Student: The target is an MmcQ/YjbR family DNA-binding protein from Corynebacterium.

Target sequence: MSDTAPVFSHARSAALELPGAELTHPFGPAWDVWKVRGKVFALLTEEAGKPMVIVKSEPLTGETLRAEFPLITPGYHMNKKHWITLVDGLPSNVIWELVTESYRLVIAQLPRHSRPIDPETFGRAKLREKTEE

Starting binder: QRRRAERLIRIFEDFFERFKRAIGDEDKELRELLREAEEFFERLRNMDLSARQFLAYFDFWIDALLEDVKNEELRRLPEDARERMRAIAQ

Predicted structure:
């Protein structure tokens, strides 16, 4: 898997900032699988040489994102209602925000005592910064 | 080994057939999810995965599937398949 694709670099950088995030390779070297408390929040892989970052999103948010960003497509072999695919060409801040949002959604579904950080307060400032651009 | 991975693939194929029959026609979203999963798992067959790697894909997919399956009877099928696969992949 290519380590130099911009979408991978941005996704990895975002994931490294997330409390309790762990990089794993349960499917071998062709897939980077980011987990928190055993739950997947981001997958990085290539298909036919095309880098892809797959993350979780809220269904209505995912529909809005795909309408706003043609490069965002439904999740590769995932429940299209809850997962989206990010590719090269997207703005770096969008990739960072969507990786972070996926993490927030995943930890919100963990038992309260297992959460590394409070999903209600973590990452909210990024949405305000996006609207000021 | 390859023999173990082939046994896991057969368990997975049996699960797909049984789960599709159990869903029926009324849950179109879940049938679509299964259709896409079958295509993905067909490609995995061609990737020379170990039994352990195959199980990891299946575990991940089962967890995602169960987020949308509320029916307790339907939930038993993927969990039973996971248990069978884990026993072989040890």
């Amino acid at each position: 898997m290519s380590d130099t694709a911009p979408v991978f670099s941005h996704a990895r950088s975002a994931a490294l900032e997330l409390p309790g995030a762990e990089l794993t390779h349960p499917f071998g070297p062709a897939w980077d699988v980011w987990k928190v408390r055993g739950k997947v929040f981001a997958l990085l892989t290539e298909e036919a040489g095309k880098p892809m970052v797959i993350v979780k999103s809220e269904p209505l948010t995912g529909e809005t994102l795909r309408a706003e960003f043609p490069l965002i497509t439904p999740g590769y072999h995932m429940n299209k209602k809850h997962w989206i695919t990010l590719v090269d060409g997207l703005p770096s801040n969008v990739i960072w925000e969507l990786v972070t949002e996926s993490y927030r959604l995943v930890i919100a579904q963990l038992p309260r005592h297992s959460r590394p950080i409070d999903p209600e307060t973590f990452g909210r400032a990024k949405l305000r910064e996006k609207t000021e651009e | 080994q390859r023999r173990r991975a082939e046994r896991l693939i057969r368990i997975f194929e049996d699960f797909f057939e049984r789960f599709k029959r159990a869903i029926g026609d009324e849950d179109k979203e879940l049938r679509e999810l299964l259709r896409e999963a079958e295509e993905f798992f067909e490609r995995l067959r061609n990737m020379d995965l170990s039994a352990r790697q195959f199980l990891a894909y299946f575990d991940f997919w089962i967890d995602a599937l169960l987020e949308d399956v509320k029916n307790e009877e339907l939930r038993r099928l993927p969990e039973d398949a996971r248990e069978r696969m884990r026993a072989i992949a040890q």

Tutor: All structures and effects here are determined computationally, not by experiment.

Student: The first mutant swaps binder Gln53 to Glu and Tyr57 to Val. Both original residues rest against target Phe27. How well does it bind?

Tutor: Better than the start, by prediction, so it becomes the current lead. Both keep touching Phe27, and Glu53 also reaches target Gly28, though binder Arg43 loses its salt bridge to target Glu47. Compact valine may fit this loop more easily, but either swap could be responsible.

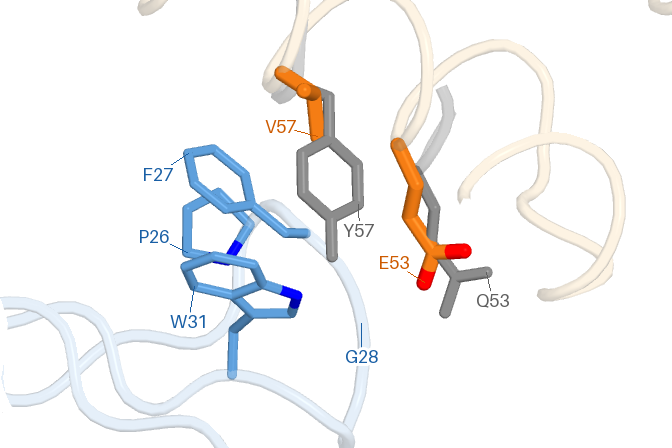
Gln53 to Glu and Tyr57 to Val near target Phe27 and Gly28, with old side chains gray, new ones orange and target residues blue. Dashes in these pictures mark polar contacts in a single prediction; the description keeps to bonds found in a majority of the models.

Student: Take Arg43 to Ile and Asp68 to Glu. Arg43 hydrogen-bonds to target Tyr76; Asp68 bonds to target Asn79 and His82 and pairs with Lys81. Is this worse than the current lead?

Tutor: Yes, far worse in the prediction, with no reliable binding arrangement. Isoleucine cannot make arginine's hydrogen bond, and glutamate may overshoot Asp68's partners.

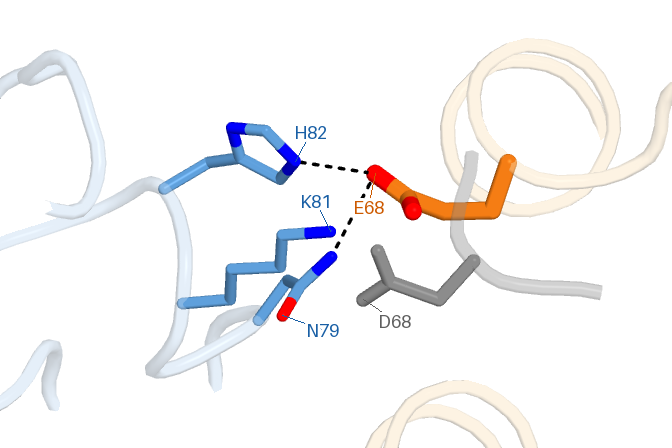
Asp68 to Glu beside target Asn79, Lys81 and His82.

Student: At the same positions, is Arg43 to Lys with Asp68 to Tyr enhancing, neutral or detrimental?

Tutor: Strongly detrimental to predicted affinity, and the binder's placement is uncertain. Lysine preserves the positive charge, so I suspect the bulky, uncharged tyrosine facing target Lys81.

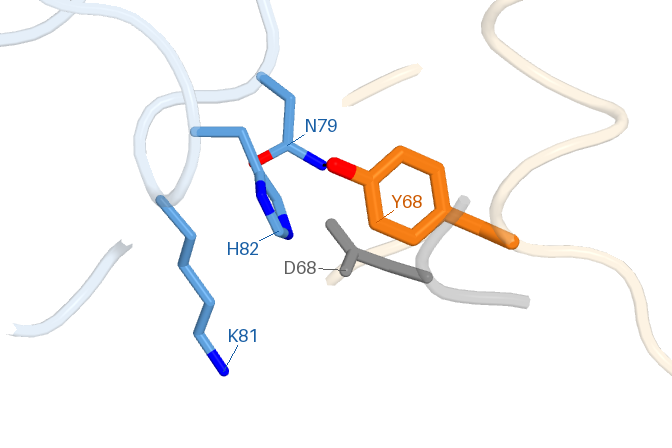
Asp68 to Tyr beside target Asn79, Lys81 and His82.

Student: Phe40 lies against target Trp31 and His77, and Val57 against Phe27. How is binding after Phe40 to Pro and Val57 to Ile?

Tutor: It is expected to be much weaker, and no convincing complex emerges. Proline lacks the backbone hydrogen a helix needs and may distort the binder's second helix, obscuring any effect of isoleucine.

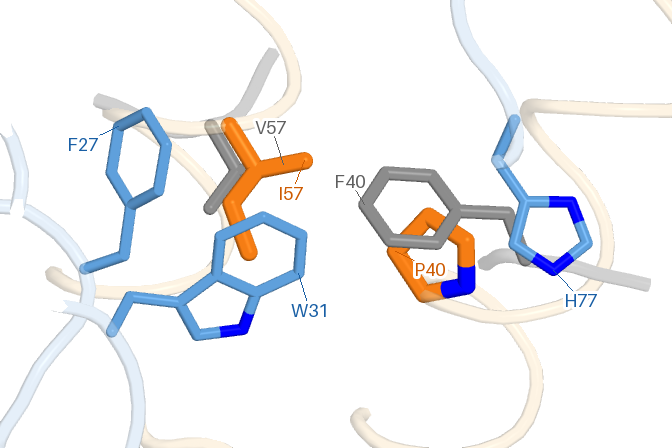
Phe40 to Pro and Val57 to Ile, overlaid on the earlier pose, with target Phe27, Trp31 and His77.

Student: Met47 grazes target Ala30 and Trp31, while Ala56 sits against Pro26 and Phe27. Is Met47 to Tyr with Ala56 to Trp worse?

Tutor: Yes, it is predicted to be far worse and finds no settled position. Tryptophan may be too large for the space alanine occupies against that loop.

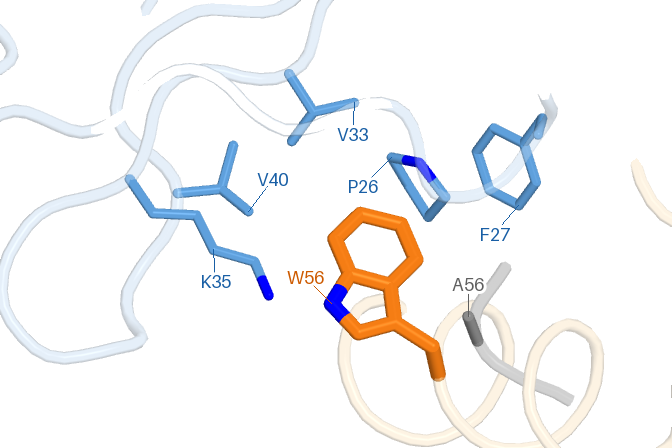
Ala56 to Trp near target Pro26 and Phe27.

Student: Classify Trp61 to Tyr, Glu67 to Asp and Asp68 to Phe. Trp61 brushes target His77, Glu67 forms a salt bridge with target Lys56, and Asp68 has its three polar partners.

Tutor: Strongly detrimental in the model, without a trustworthy pose. Aspartate may fall short of Lys56, and phenylalanine offers neither Asp68's charge nor its hydrogen bonds.

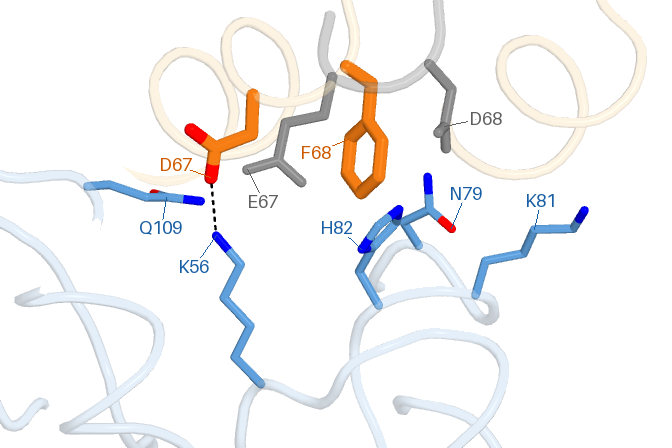
Glu67 to Asp and Asp68 to Phe near target Lys56, Lys81 and His82.

Student: How about Glu29 to Tyr, Glu36 to Asp and Asp68 to Glu? Glu29 and Asp68 pair with target Lys81; Glu36 pairs with Lys80 and makes a backbone hydrogen bond with His77.

Tutor: It is predicted to bind less well than the current lead, and its docking is uncertain. Removing one of Lys81's acidic partners while lengthening the other may explain that.

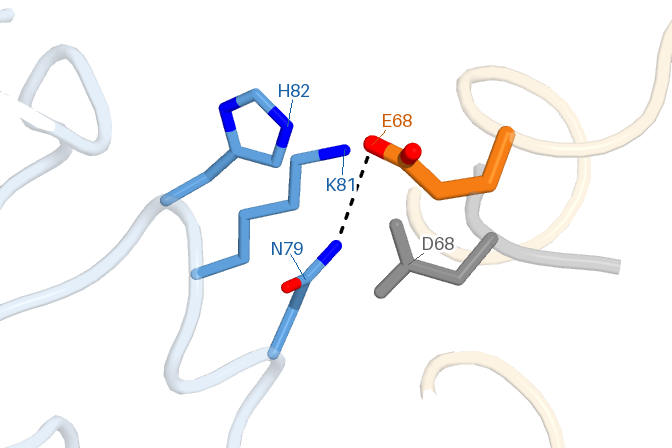
Asp68 to Glu beside target Asn79, Lys81 and His82.

Student: Is Arg3 to Glu, Phe40 to Leu and Met47 to Leu worse? Arg3 has no stable target contact, Phe40 meets target Trp31 and His77, and Met47 skims Ala30 and Trp31.

Tutor: Yes, the prediction is worse. With no dependable pose, the contacts cannot tell us which swap matters.

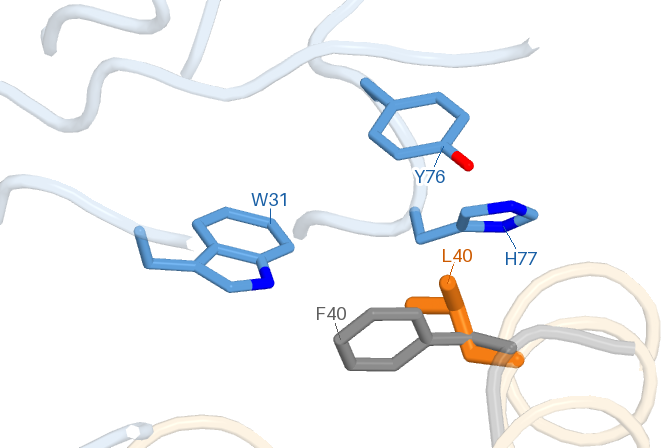
Phe40 to Leu, overlaid on the earlier pose, near target Trp31 and His77.

Student: Glu39 makes no lasting contact, while Phe60 nestles among target Phe27, Val40, Leu43, Met78 and Trp83. What is the effect of Glu39 to Asp with Phe60 to Tyr?

Tutor: Strongly detrimental, as computed, with no clear binding mode. Tyrosine would put a hydroxyl into a greasy pocket, which seems the likelier cost.

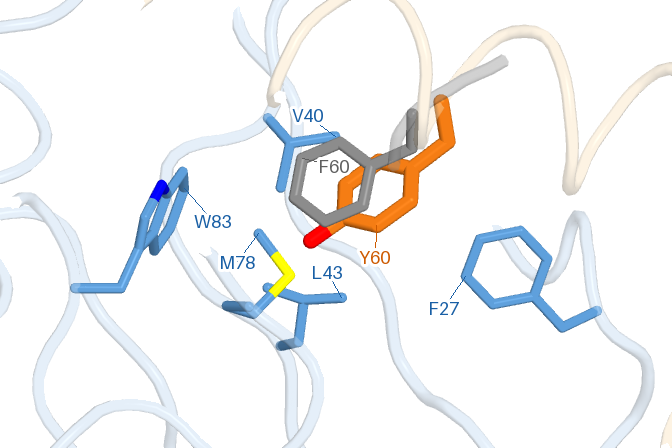
Phe60 to Tyr among target Phe27, Val40, Leu43, Met78 and Trp83.

Student: How well does it bind with Phe40 to Thr, Phe60 to Met and Asp68 to Trp, replacing both contact rings and the acid by target Lys81?

Tutor: Far less well, by prediction, and the model cannot place it confidently. Methionine is hydrophobic but may fill the pocket poorly compared with a flat ring. With three contact sites changed, the blame stays unassigned.

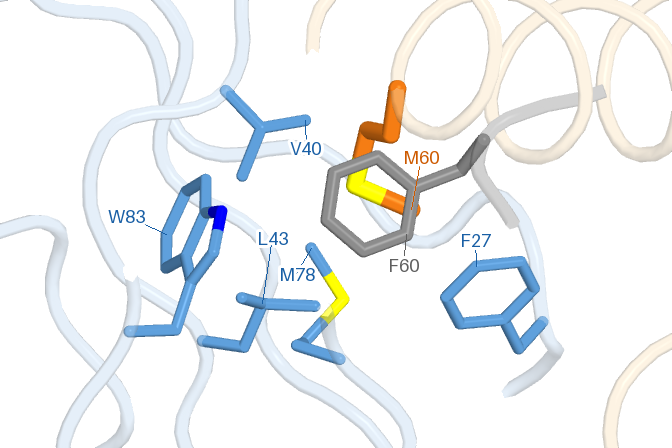
Phe60 to Met among target Phe27, Val40, Leu43, Met78 and Trp83.

Student: Is Glu39 to Asn, Arg43 to Tyr and Glu53 to Ile worse? Glu39 has no steady partner, Arg43 bonds to target Tyr76, and Glu53 touches Phe27 and Gly28.

Tutor: No, predicted binding is comparable, so the current lead stays. Asn39 and Tyr43 make no lasting contacts, Ile53 keeps Phe27, and binder Glu32 gains a salt bridge to target Lys80. Arg43 appears dispensable here, which points toward Asp68 in the earlier mutants changing both.

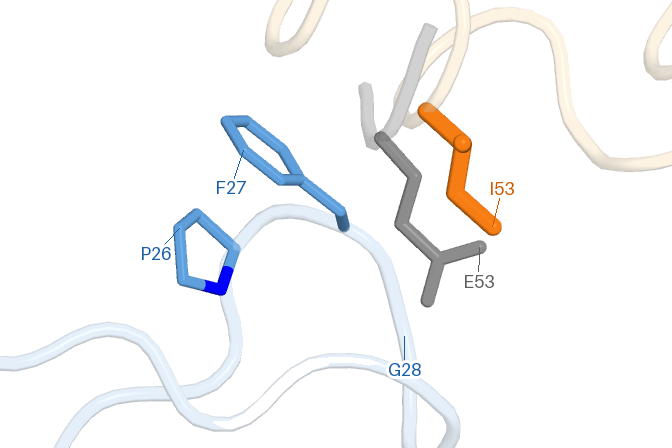
Glu53 to Ile beside target Pro26, Phe27 and Gly28.

Student: Classify Glu29 to Ala, Glu36 to Lys and Glu67 to Gln. Those glutamates pair with target Lys81, Lys80 and Lys56, respectively.

Tutor: Strongly detrimental to modelled binding, leaving no credible pose. The swaps remove acids facing a lysine-rich surface, and the added positive charge may be repelled.

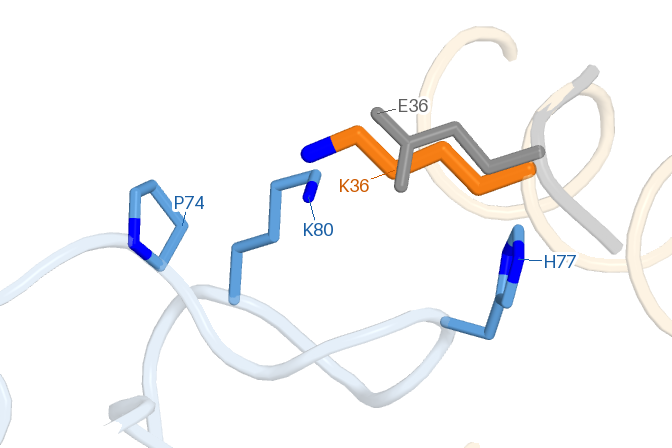
Glu36 to Lys, overlaid on the earlier pose, near target His77 and Lys80.

Student: How is binding after Glu36 to Asp and Glu67 to Arg, changing the partners of target Lys80 and Lys56?

Tutor: It is computed to be much weaker, with the placement unresolved. Asp36 stays acidic, whereas Arg67 would confront Lys56 with a like charge, making it the main suspect.

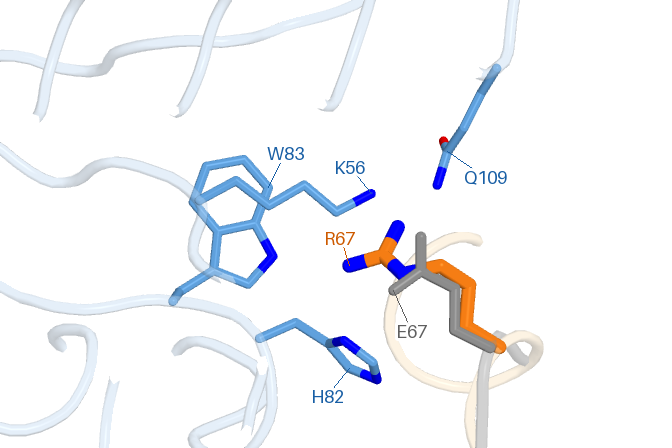
Glu67 to Arg near target Lys56, His82 and Trp83.

Student: Leu33 rests on target Asn79, Glu36 engages His77 and Lys80, and Ala64 just brushes Asn79 and Trp83. Is Leu33 to Met, Glu36 to Asp and Ala64 to Glu worse?

Tutor: No, it is predicted to be better and becomes the current lead. Met33 and Asp36 only graze Asn79 and His77, but Glu64 lies against Trp83 and hydrogen-bonds to it. Binder Arg43 also regains target Glu47. Glutamate plausibly helps by spanning a gap alanine leaves and accepting a bond from tryptophan's ring NH, though its effect is not isolated.

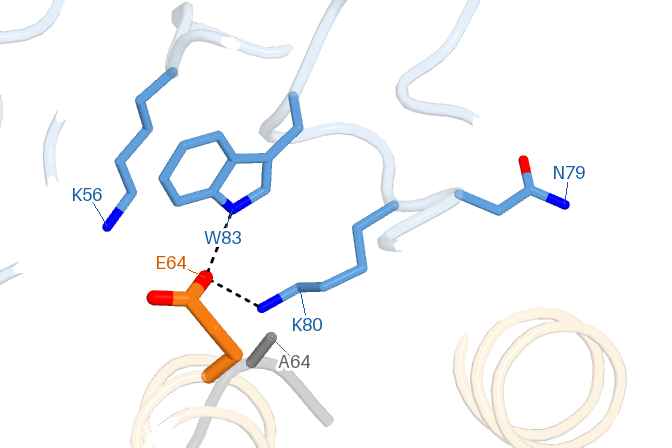
Ala64 to Glu near target Asn79 and Trp83.

Student: Classify Phe40 to Leu, Met47 to Glu and Met85 to Leu. Phe40 touches target Trp31 and His77, Met47 skims Ala30, and Met85 has no steady contact.

Tutor: Enhancing, by prediction, and this is now the current lead. Leu40 keeps only His77, while binder Glu47 and Leu85 have no stable target partners. Binder Trp61 gains target Phe27 and Trp31, and Asp36 gains a backbone hydrogen bond with His77, though Arg43 loses its salt bridge. The smaller leucine may let Trp61 settle in. It also appeared in a mutant predicted to be weaker, so its companions or surroundings seem to matter.

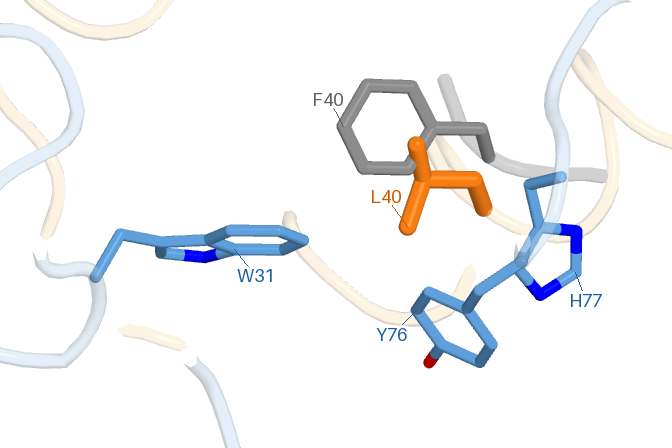
Phe40 to Leu near target Trp31, Tyr76 and His77.

Student: Leu44 lightly touches target Trp31; Glu67 pairs with Lys56 and leans on His82. How well does it bind after Leu44 to Lys and Glu67 to Gln?

Tutor: It is expected to bind far less well. Lys44 contacts Trp31 and bonds to Phe27's backbone, and Arg43 gains target Glu47 and His77. But Gln67 keeps only His82, Glu53 leaves Phe27 and Gly28, and Phe60 loses Trp83. The new bonds apparently cannot repay the lost Lys56 bridge and looser packing.

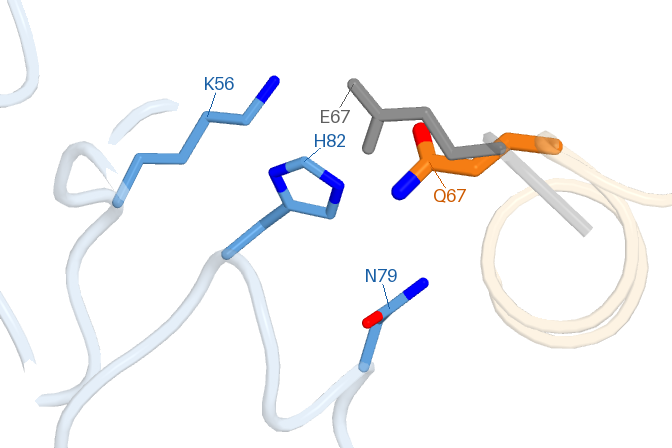
Glu67 to Gln near target Lys56 and His82.

Student: Neither Leu34 nor Lys70 touches the target steadily. Is Leu34 to Ala with Lys70 to Arg worse?

Tutor: No, it is predicted to be better and takes over as the current lead. Neither new residue makes a steady contact either, so the contacts do not explain the gain.

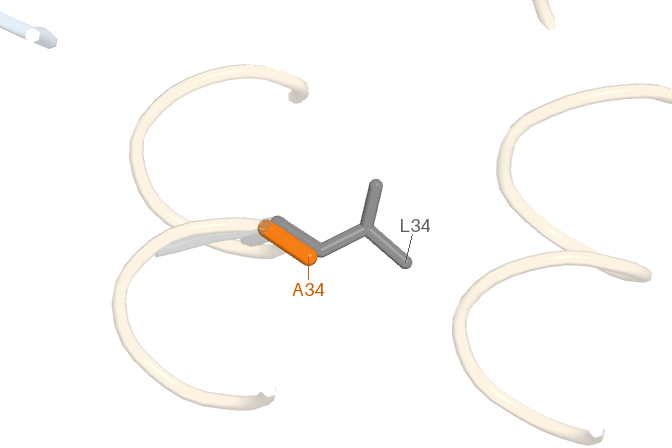
Leu34 to Ala, with no target residue close enough to draw.

Student: Classify Val57 to Phe, Trp61 to Tyr and Ile88 to Val. Val57 touches target Phe27, and Ile88 has no stable contact. Trp61 spans target Phe27, Trp31, Leu43 and Met78 and bonds to His77's backbone.

Tutor: Detrimental in the prediction, so the current lead stands. Phe57 adds Trp31 and Val88 remains unengaged, but Tyr61 touches only His77 and Met78, without the hydrogen bond. Binder Glu29 also loses target Lys81. Tyrosine probably cannot reproduce tryptophan's broad surface and well-placed NH.

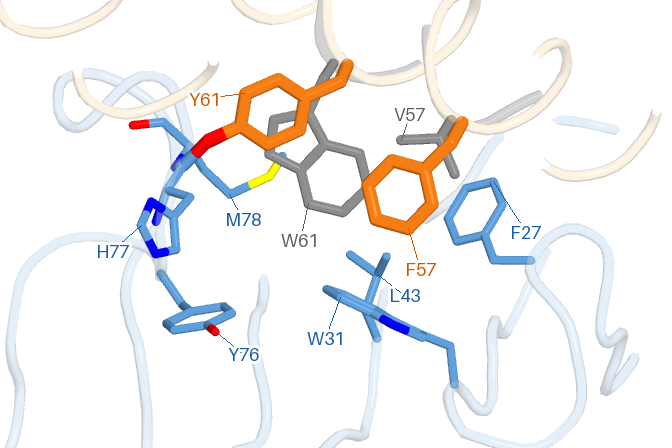
Val57 to Phe and Trp61 to Tyr near target Phe27, Trp31, His77 and Met78.

Student: Which design is best overall?

Tutor: The one completed by Leu34 to Ala and Lys70 to Arg. It also carries Glu53, Val57, Met33, Asp36, Glu64, Leu40, Glu47 and Leu85. Its interface is confidently modelled, and it is predicted to bind far better than the start.

Final binder: QRRRAERLIRIFEDFFERFKRAIGDEDKELREMARDAEELFERLRNEDLSAREFLAVFDFWIDELLEDVRNEELRRLPEDARERLRAIAQ

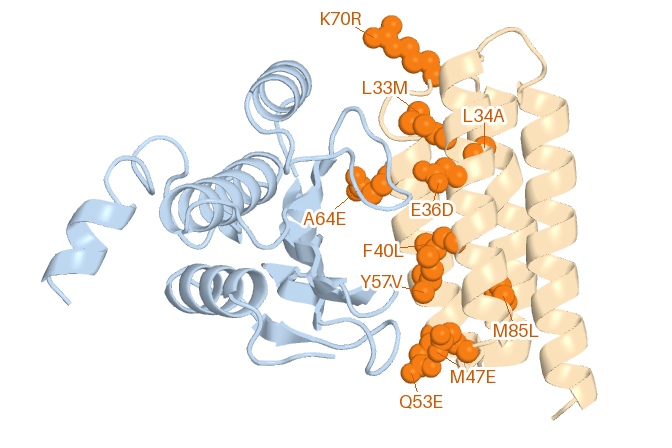
The final complex, with the target pale blue, the binder pale orange and side chains that differ from the start as orange spheres.

Student: What does this target want from a binder?

Tutor: The predictions favor a hydrophobic center on the binder's third helix. Phe60 fills the pocket formed by target Phe27, Val40, Leu43, Met78 and Trp83, and Trp61 adds broad packing and a bond to His77's backbone. Compact Ala56 and Val57 suit target Phe27, while Leu40 and Asp36 meet His77.

Around that center they favor acids: binder Glu64 for target Trp83, Glu67 for Lys56, Asp68 for His82 and Glu29 for Lys81. Length seems to matter as well as charge, since every mutant altering Glu67 or Asp68 is predicted to be weaker, even when an acid remains. Binder positions 39, 43 and 53 look more tolerant.

Every swap came with others, so individual preferences are inferences. Still, the predictions argue against proline in the second helix, bulk at position 56, replacing Phe60 or Trp61, and neutral or positive side chains in place of the acids at 67 and 68.